User: The target is a haloacid dehalogenase from Candidatus Marinimicrobia, part of a large enzyme family in which many members remove phosphate groups. The starting binder is a nanobody, and both chains are numbered sequentially from their first residue.
Target sequence: MNKSDISPKNIELIVYDFDGVMTDNTALIFEDGTEAVFVNRSDGLAIAKIKEIDIPQVIISTERNSIVTKRGEKLKIPVYQNIGDKLTCLKEVIETHQVSPQNTIYVGNDTNDLEAMKFVGWPIAPKDAHEQIKALAKFITDSPGGSGVIREILDLLTGKL
Starting binder sequence: QVQLVESGGGVVQPGRSLRLSCAASGSLSDLLLVGWYRQAPGKQRELVASIRSSGTRTNYADSVKGRFTISRDNSKNTMYLQMNSLKPEDTAVYYCYAIEIGLIIDGGGGPPKYWGQGTQVTVSS

Predicted structure:
Amino acid sequence: MNKSDISPKNIELIVYDFDGVMTDNTALIFEDGTEAVFVNRSDGLAIAKIKEIDIPQVIISTERNSIVTKRGEKLKIPVYQNIGDKLTCLKEVIETHQVSPQNTIYVGNDTNDLEAMKFVGWPIAPKDAHEQIKALAKFITDSPGGSGVIREILDLLTGKL
Amino acid sequence: QVQLVESGGGVVQPGRSLRLSCAASGSLSDLLLVGWYRQAPGKQRELVASIRSSGTRTNYADSVKGRFTISRDNSKNTMYLQMNSLKPEDTAVYYCYAIEIGLIIDGGGGPPKYWGQGTQVTVSS
């Protein structure tokens, strides 16, 4: 699909999965059981610029840990953590923001995102997403997870692809 | 906790205007969204209008588009609903409504929500 032929209009909300979207879906595990992940510095600038065009942004994560919480605090966007059912959570987020599913972007990468991806008008997948997820996506980023996915979404929204 | 106090309701003739006010006990910039719901006798509470605490994005029920305007004054922590061309069908109790900004939501449920006590609007000849 040609990126220049896709232009989401009237987007009212963007929802991100964390791992595999904002990260490369890997982690450092230390002997004491603590973890670290790599995040992309350009995502912070992209999220800030998307805020400037008045589009709310939310992270949904199945994990309950300080990593996703600290990233959300730094980005200054809400984090729904410890989520077992991403579709149920997505519906709650949409209702809270009083927006339309058709005007919602959901960025997901693996099969636990499948039902959420089916529900929104703008499912987006990173390049390295699971094949079932890419098959549902209206847009597949050139970047793999953690490597500039959100920057591409900004460029899609502003017509600068 | 956020407390919300409505004012400006009353009895008016069809075609006239009213302006509702909602004063918040805290800063409007600490809220995700503020707005108005209404409830007519025997009906469920329905959204009338809402406005984001950041930016200018608004949402209106179809039945009030073009007649009602929501606005806010952050310096006074007050939002307003200007209701023009009022119809008998607009008769209801109008409730101020707010959603707090919640940055960490564990297990769902969403951020805290608050309601005012309501103010009666009656449109009759």
């Amino acid at each position: 699909m040609n990126k220049s032929d896709i232009s989401p209009k009237n987007i009212e909300l963007i929802v991100y999965d964390f791992d595999g979207v904002m990260t490369d879906n890997t982690a450092l595990i230390f002997e004491d059981g603590t973890e670290a992940v790599f995040v992309n510095r350009s995502d912070g600038l992209a999220i800030a610029k998307i805020k400037e065009i008045d589009i709310p942004q939310v992270i949904i994560s199945t994990e309950r840990n300080s990593i996703v919480t600290k990233r959300g605090e730094k980005l200054k966007i809400p984090v729904y953590q410890n989520i077992g059912d991403k579709l149920t959570c997505l519906k709650e987020v949409i209702e809270t923001h009083q927006v339309s599913p058709q005007n919602t972007i959901y960025v997901g990468n693996d099969t636990n995102d499948l039902e959420a991806m089916k529900f929104v008008g703008w499912p987006i997948a990173p390049k390295d997403a699971h094949e079932q997820i890419k098959a549902l996506a209206k847009f597949i980023t050139d970047s793999p997870g953690g490597s500039g996915v959100i920057r591409e979404i900004l460029d899609l929204l502003t017509g600068k692809l | 906790q956020v407390q919300l106090v409505e004012s400006g309701g009353g009895v008016v003739q069809p075609g006239r205007s009213l302006r509702l006010s909602c004063a918040a006990s805290g800063s409007l910039s600490d809220l995700l969204l503020v707005g108005w719901y209404r409830q007519a006798p025997g009906k469920q509470r329905e959204l009338v209008a809402s406005i984001r605490s950041s930016g200018t994005r608004t949402n209106y029920a179809d039945s009030v588009k073009g007649r009602f305007t929501i606005s806010r004054d952050n310096s006074k922590n007050t939002m307003y609903l200007q209701m023009n061309s009022l119809k008998p069908e607009d008769t209801a109790v109008y409730y101020c409504y707010a959603i707090e900004i919640g940055l960490i939501i564990d297990g769902g449920g969403g951020p805290p929500k608050y309601w005012g006590q309501g103010t009666q609007v009656t449109v009759s000849s």
What does the site look like?

Expert: Both the structures and the outcomes here come from a structure prediction model; no assay has measured any of this binding. In the starting model, the binder's CDR3 lies along a target strand, with the backbones of L103, I105 and G107 pairing with the backbones of V79 and Q81. Around that strand, the target offers acidic E12, D54 and E92, basic R64, and a patch formed by T96, H97 and Q98. CDR1 and CDR2 reach that patch, and CDR2 also reaches E12, D54 and P56.

User: Trial 1 starts with CDR2. Is the R to L variant at position 52 predicted to strengthen or weaken binding to the target?

Expert: Predicted to weaken it, so the starting design remains the current lead. The binder's R52 rests against the target's P56, whereas the model finds no settled position for L52. Leucine is shorter and uncharged, which may leave it less able to hold on here.

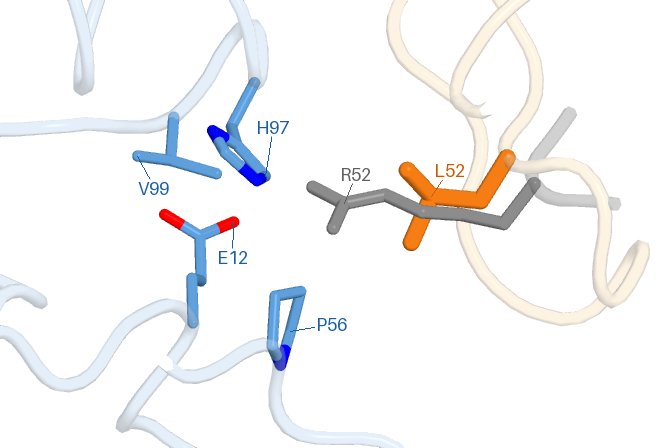
R to L at position 52, with the old side chain gray, the new one orange, and target residues E12, P56, H97 and V99 blue. Only one of the repeated predictions is pictured each time, with dashes for its possible hydrogen bonds; the discussion ignores those that don't recur across predictions.

User: Trial 2 moves to the middle of CDR3. Does I to L at position 105 make the association less stable?

Expert: No, predicted stability is about the same, and the lead stays. Either residue pairs through its backbone with the target's V79 and Q81 and lays its side chain on Y80. The two side chains are equally greasy and nearly the same size, which probably explains the tie.

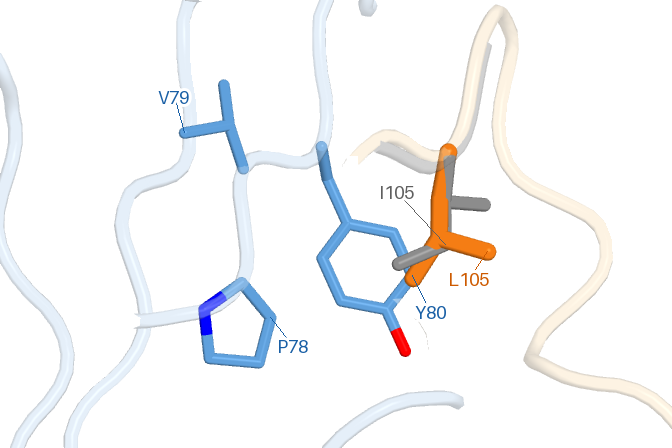
I to L at position 105, near target residues P78, V79 and Y80.

User: Trial 3 makes two changes in CDR3, D to I at position 106 and P to A at position 111. Tighter or looser binding?

Expert: Looser, by prediction, and neither change is kept. D106 forms a salt bridge with the target's R64, hydrogen-bonds to N82 and touches Q81; I106 keeps only the Q81 contact. P111 rests on T96, which A111 just grazes. New contacts appear elsewhere, including L32 on T96, but they don't make up the difference. Losing the negative charge beside R64 is a likely cost, though the pair can't show how much each change matters.

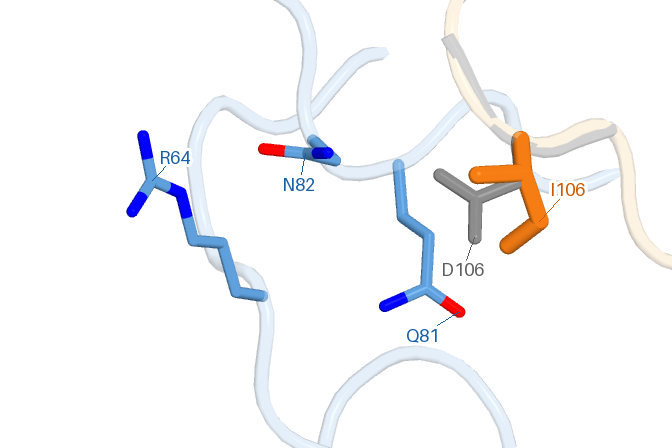
D to I at position 106, near target residues R64, Q81 and N82.

User: Trial 4 returns to CDR2. Is T to S at position 56 an upgrade?

Expert: No, it is predicted to be a sidegrade, and the lead is unchanged. T56 and S56 both come only marginally close to the target's D54. Serine keeps the hydroxyl and drops a methyl group, a small loss where there is so little contact to begin with.

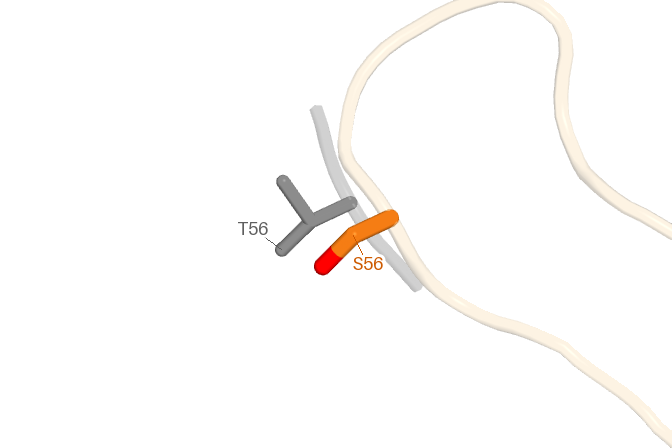
T to S at position 56, where no target residue is close enough to be drawn.

User: Trial 5 pairs L to I at position 33, in CDR1, with D to I at position 106. Will this let the binder engage the target more strongly?

Expert: No, less strongly, according to the prediction, so the lead stands. I33 touches H97 as well as the Q98 that L33 already meets. At 106, the salt bridge to R64 and the hydrogen bond to N82 disappear again. The lost charge may outweigh the added greasy contact, but the two effects aren't separated.

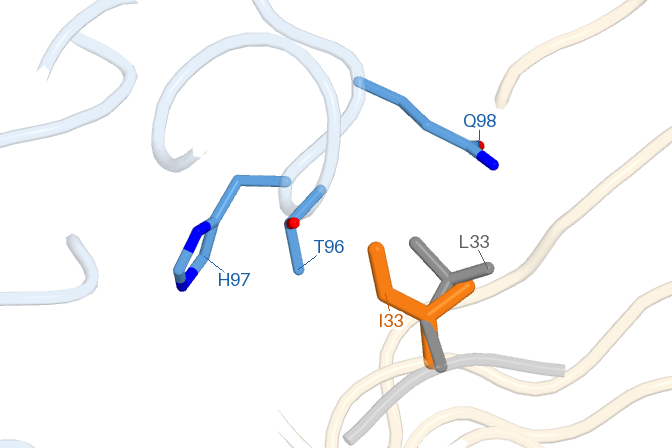
L to I at position 33, near target residues T96, H97 and Q98.

User: Trial 6 is a single change in CDR2. Is the R to S variant at position 57 predicted to strengthen or weaken binding?

Expert: Predicted to weaken it, and the lead stays. R57 forms a salt bridge with the target's D54, hydrogen-bonds to that residue's backbone and lies against E12. S57 has no settled position in the model. Serine is short and neutral, so it can't replace a positive charge between two acids, which is the probable reason.

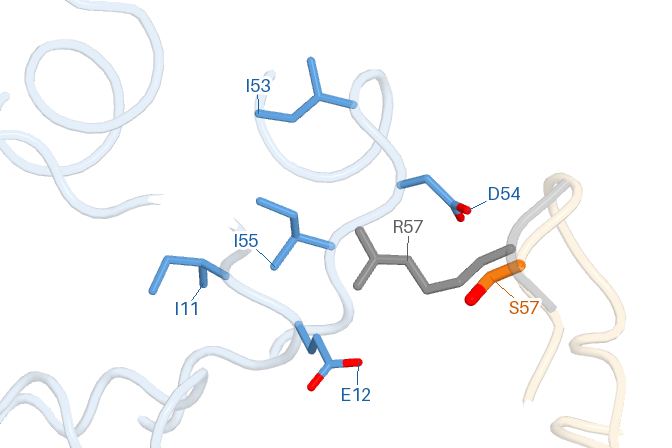
R to S at position 57, near target residues I11, E12, I53, D54 and I55.

User: Trial 7 combines L to I at position 33 with R to L at position 52. Does that make the association less stable?

Expert: Yes, it is predicted to become less stable, and neither change is carried forward. I33 moves from Q98 to H97, while L52 gives up P56 and only skims D54. The change at 52 was already unfavorable alone in trial 1, so it may account for the result; what I33 contributes remains unclear.

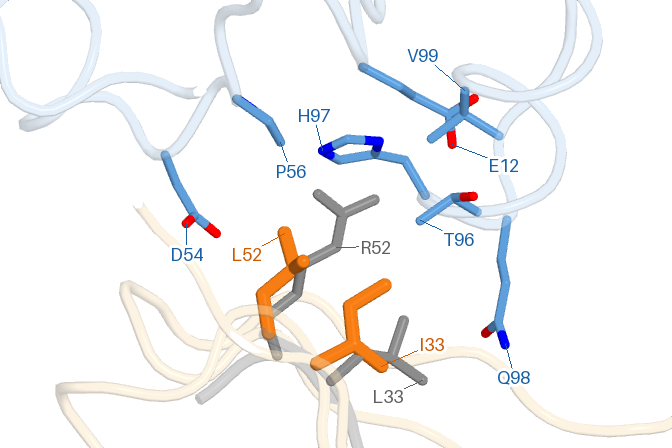
L to I at position 33 and R to L at position 52, near target residues including D54, P56, H97 and Q98.

User: Trial 8 looks at the start of CDR3. Tighter or looser binding after Y to H at position 97?

Expert: Looser, the model predicts, so the lead is kept. The contacts don't readily explain it. Y97 and H97 each have only marginal contact with the target's Q98. Elsewhere, L103 loses P78 and the backbone of G109 loses its hydrogen bond to E92, yet R52 and T56 gain hydrogen bonds around E12 and D54.

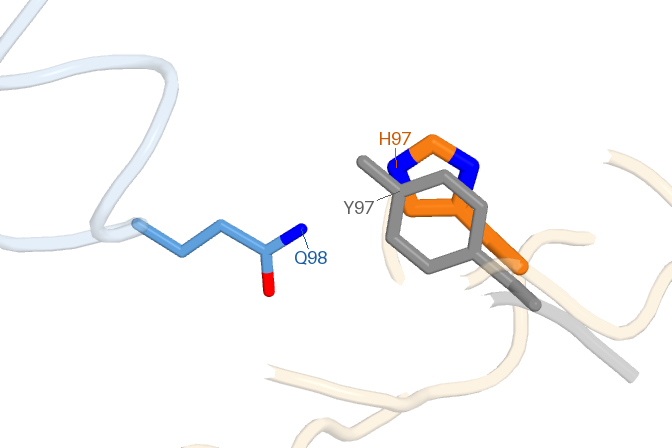
Y to H at position 97, near target residue Q98.

User: Trial 9 puts a large side chain into CDR2. Is G to Y at position 55 an upgrade?

Expert: No, more of a sidegrade by prediction, and G55 stays. G55 hardly meets D54, whereas Y55 lies against both D54 and P56. The extra aromatic surface adds contact without a predicted gain, a reminder that more contact need not mean stronger binding.

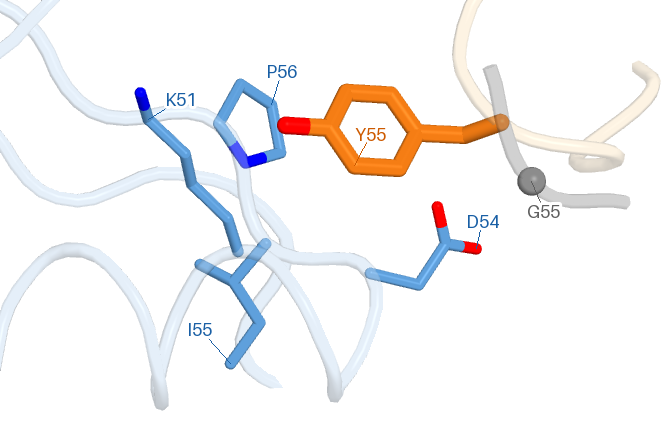
G to Y at position 55, near target residues K51, D54, I55 and P56.

User: Trial 10 joins R to L at position 52 with D to I at position 106. Will this let the binder engage the target more strongly?

Expert: No, far less strongly, in the model's estimate, so the lead stays as it was. Neither new side chain finds a settled position. The P56 contact is lost from 52, and the contacts with R64, Q81 and N82 from 106. The drop is larger than for the change at 52 alone, which suggests that removing the acid at 106 adds a cost of its own.

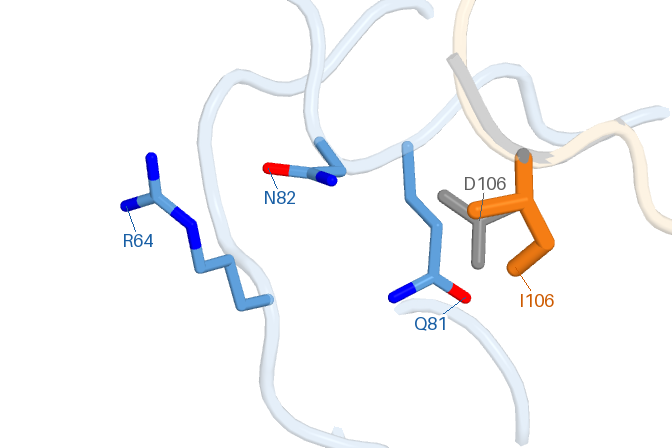
D to I at position 106, near target residues R64, Q81 and N82.

User: Trial 11 makes two changes, S to G at position 53 in CDR2 and I to L at position 101 in CDR3. Is this variant predicted to strengthen or weaken binding?

Expert: Predicted to strengthen it. G53 and L101 are both carried forward in the new current lead. Neither position has steady contact with the target before or after, so the contacts don't explain the gain, and the pair doesn't show which change matters.

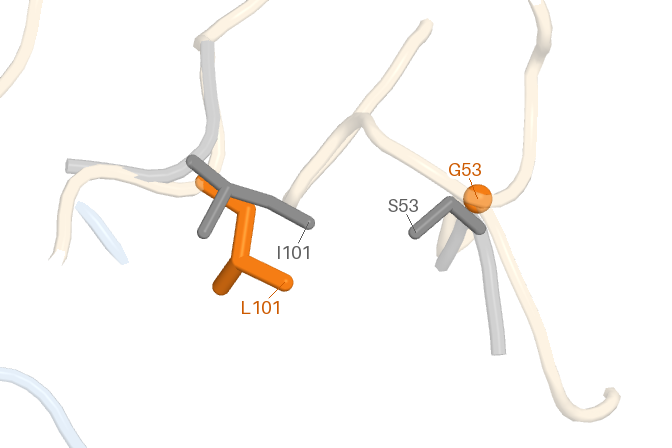
S to G at position 53 and I to L at position 101, where no target residue is close enough to be drawn.

User: Trial 12 tries R to L at position 52 again, now on the new lead. Does it make the association less stable?

Expert: Yes, the association is predicted to be less stable, and R52 stays. R52 rests on P56, while L52 has only slight contact with D54 and P56. T56 gains a hydrogen bond to D54, but that doesn't rescue the variant. As before, the shorter, neutral side chain seems a poor substitute.

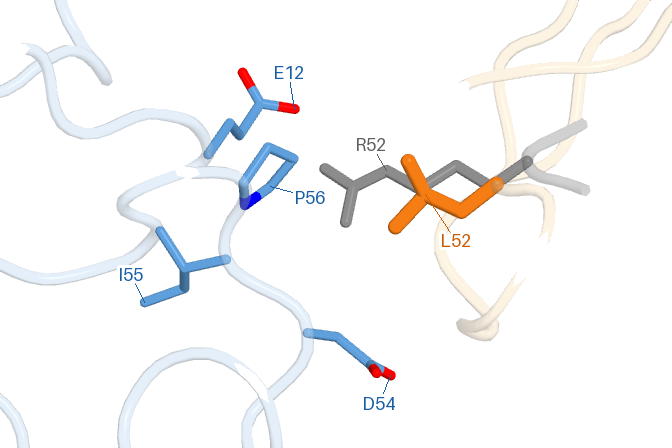
R to L at position 52, near target residues E12, D54, I55 and P56.

User: Trial 13 also repeats a change on this lead. Tighter or looser binding after I to L at position 105?

Expert: Neither, really, by prediction, so I105 remains. The backbone pairing with V79 and Q81 and the side-chain contact with Y80 are again the same for both residues. That fits a simple swap between similar greasy side chains.

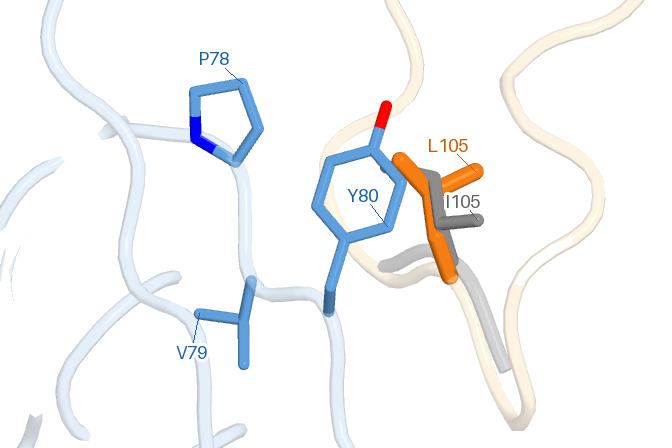
I to L at position 105, near target residues P78, V79 and Y80.

User: Trial 14 stays in CDR3. Is L to Y at position 103 an upgrade?

Expert: No, a predicted sidegrade, and L103 is kept. Both residues touch I77 and P78 and pair through their backbones with V79. The larger Y103 also reaches K76, but that additional contact brings no predicted benefit.

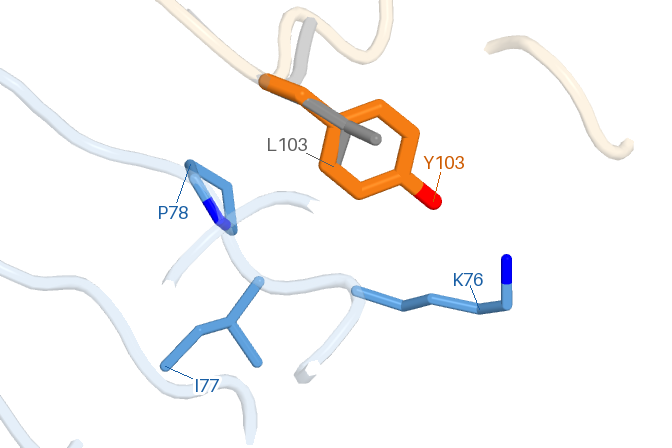
L to Y at position 103, near target residues K76, I77 and P78.

User: Trial 15 places two glutamates in CDR3, D to E at position 106 and P to E at position 111. Will they let the binder engage the target more strongly?

Expert: No, about as strongly, so the prediction leaves the lead in place. In this lead, D106 touches Q81 and hydrogen-bonds to N82. E106 instead forms a salt bridge with R64 and a hydrogen bond to Q81. E111 trades T96 for contact and a hydrogen bond with Y80, while the backbone of G109 loses its hydrogen bond to E92. These gains and losses may roughly cancel, and 106 remains acidic throughout.

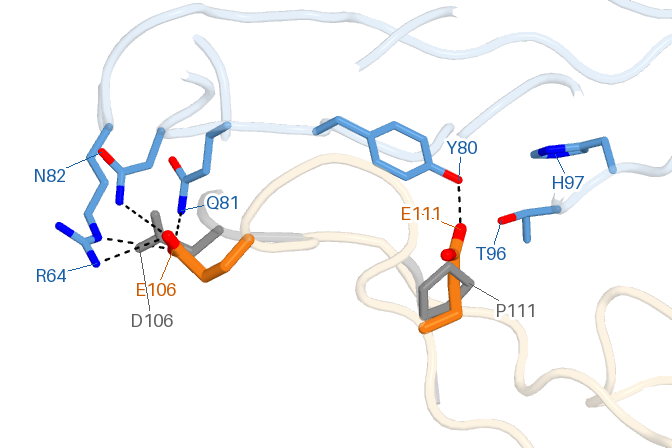
D to E at position 106 and P to E at position 111, near target residues including R64, Y80, Q81 and T96.

User: Trial 16 alters a glycine near the end of CDR3. Is the G to L variant at position 110 predicted to strengthen or weaken binding?

Expert: Predicted to strengthen it, so L110 joins G53 and L101 in the current lead. G110 only brushes Y80, while L110 lies against E92 and E95. Contacts shift elsewhere too: L32 gains T96 and L101 gains P78, but I99 loses T96 and D106 loses N82. Glycine has no side chain to offer, so the added bulk of leucine is a reasonable explanation.

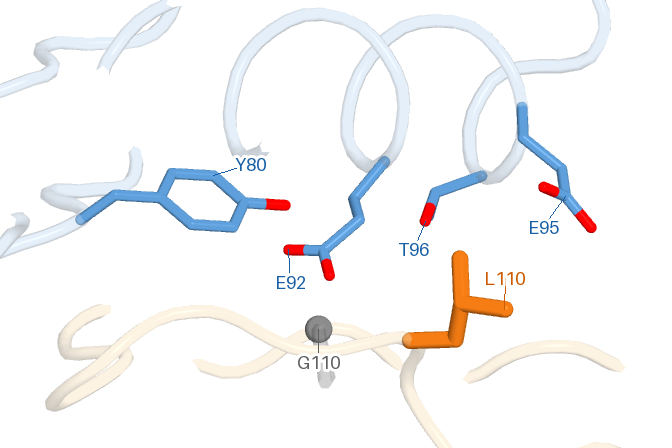
G to L at position 110, near target residues Y80, E92, E95 and T96.

User: Trial 17 goes back to CDR1. Does L to Q at position 33 make the association less stable?

Expert: Yes, predicted to be less stable, and L33 stays. L33 rests on H97 and Q98. Q33 gains a hydrogen bond to Q98 but loses H97, and L32 also loses T96. A polar side chain probably suits this spot less well than a greasy one, even with a new hydrogen bond.

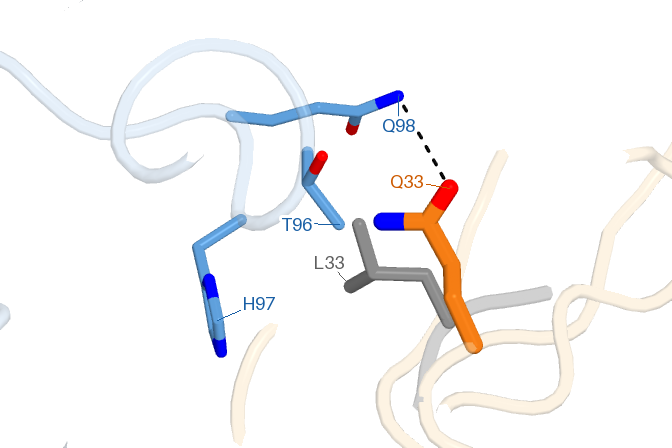
L to Q at position 33, near target residues T96, H97 and Q98.

User: Trial 18 changes two loops at once, L to D at position 33 and R to G at position 52. Tighter or looser binding?

Expert: Much looser, by prediction, and the lead is unchanged. D33 only just meets Q98. G52 has no steady contact, where R52 touches P56 and hydrogen-bonds to the backbone of E12. S50 also loses its hydrogen bond to Q98. Losing greasy surface at 33 and a long, charged side chain at 52 plausibly both hurt, but their shares can't be separated.

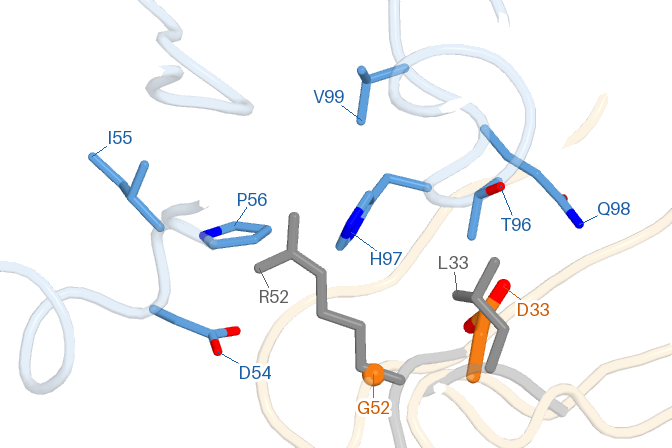
L to D at position 33 and R to G at position 52, near target residues including D54, P56, H97 and Q98.

User: Which design is best overall, then?

Expert: The lead from trial 16, which carries S to G at position 53, I to L at position 101 and G to L at position 110. It is predicted to bind far better than the start, with moderate confidence in the modelled interface.
Final binder sequence: QVQLVESGGGVVQPGRSLRLSCAASGSLSDLLLVGWYRQAPGKQRELVASIRGSGTRTNYADSVKGRFTISRDNSKNTMYLQMNSLKPEDTAVYYCYAIELGLIIDGGGLPPKYWGQGTQVTVSS

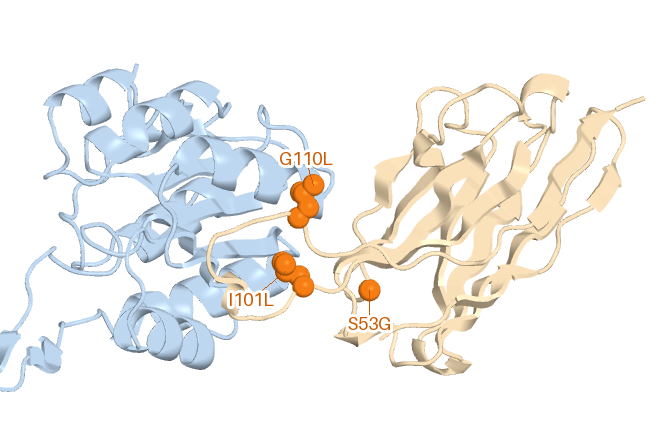
The whole final complex, with the target pale blue, the binder pale orange, and the side chains that differ from the start shown as orange spheres.

User: What does this target want from a binder?

Expert: The predictions favor a CDR3 whose backbone pairs with V79 and Q81, through positions 103, 105 and 107. Side chains at 103 and 105 have some freedom: tyrosine at 103 and leucine at 105 change little. At 110, leucine is favored over glycine, resting on E92 and E95.

In CDR2, the predictions favor arginine at 57, beside the acids E12 and D54, and at 52, near P56 and E12. Avoid serine at 57 and leucine at 52; glycine at 52 looks poor too, though it was tried only alongside another change. Positions 55 and 56 are more forgiving.

At 33, keep leucine against H97 and Q98. Glutamine is predicted to be worse, while isoleucine and aspartate appear only in weaker pairs. At 106, keep an acid near R64 and Q81: glutamate is tolerated alongside a second change, whereas isoleucine features in three weaker pairs but is never tested alone. Tyrosine is favored over histidine at 97, and glycine at 53 with leucine at 101 helps as a pair, but the contacts explain neither result.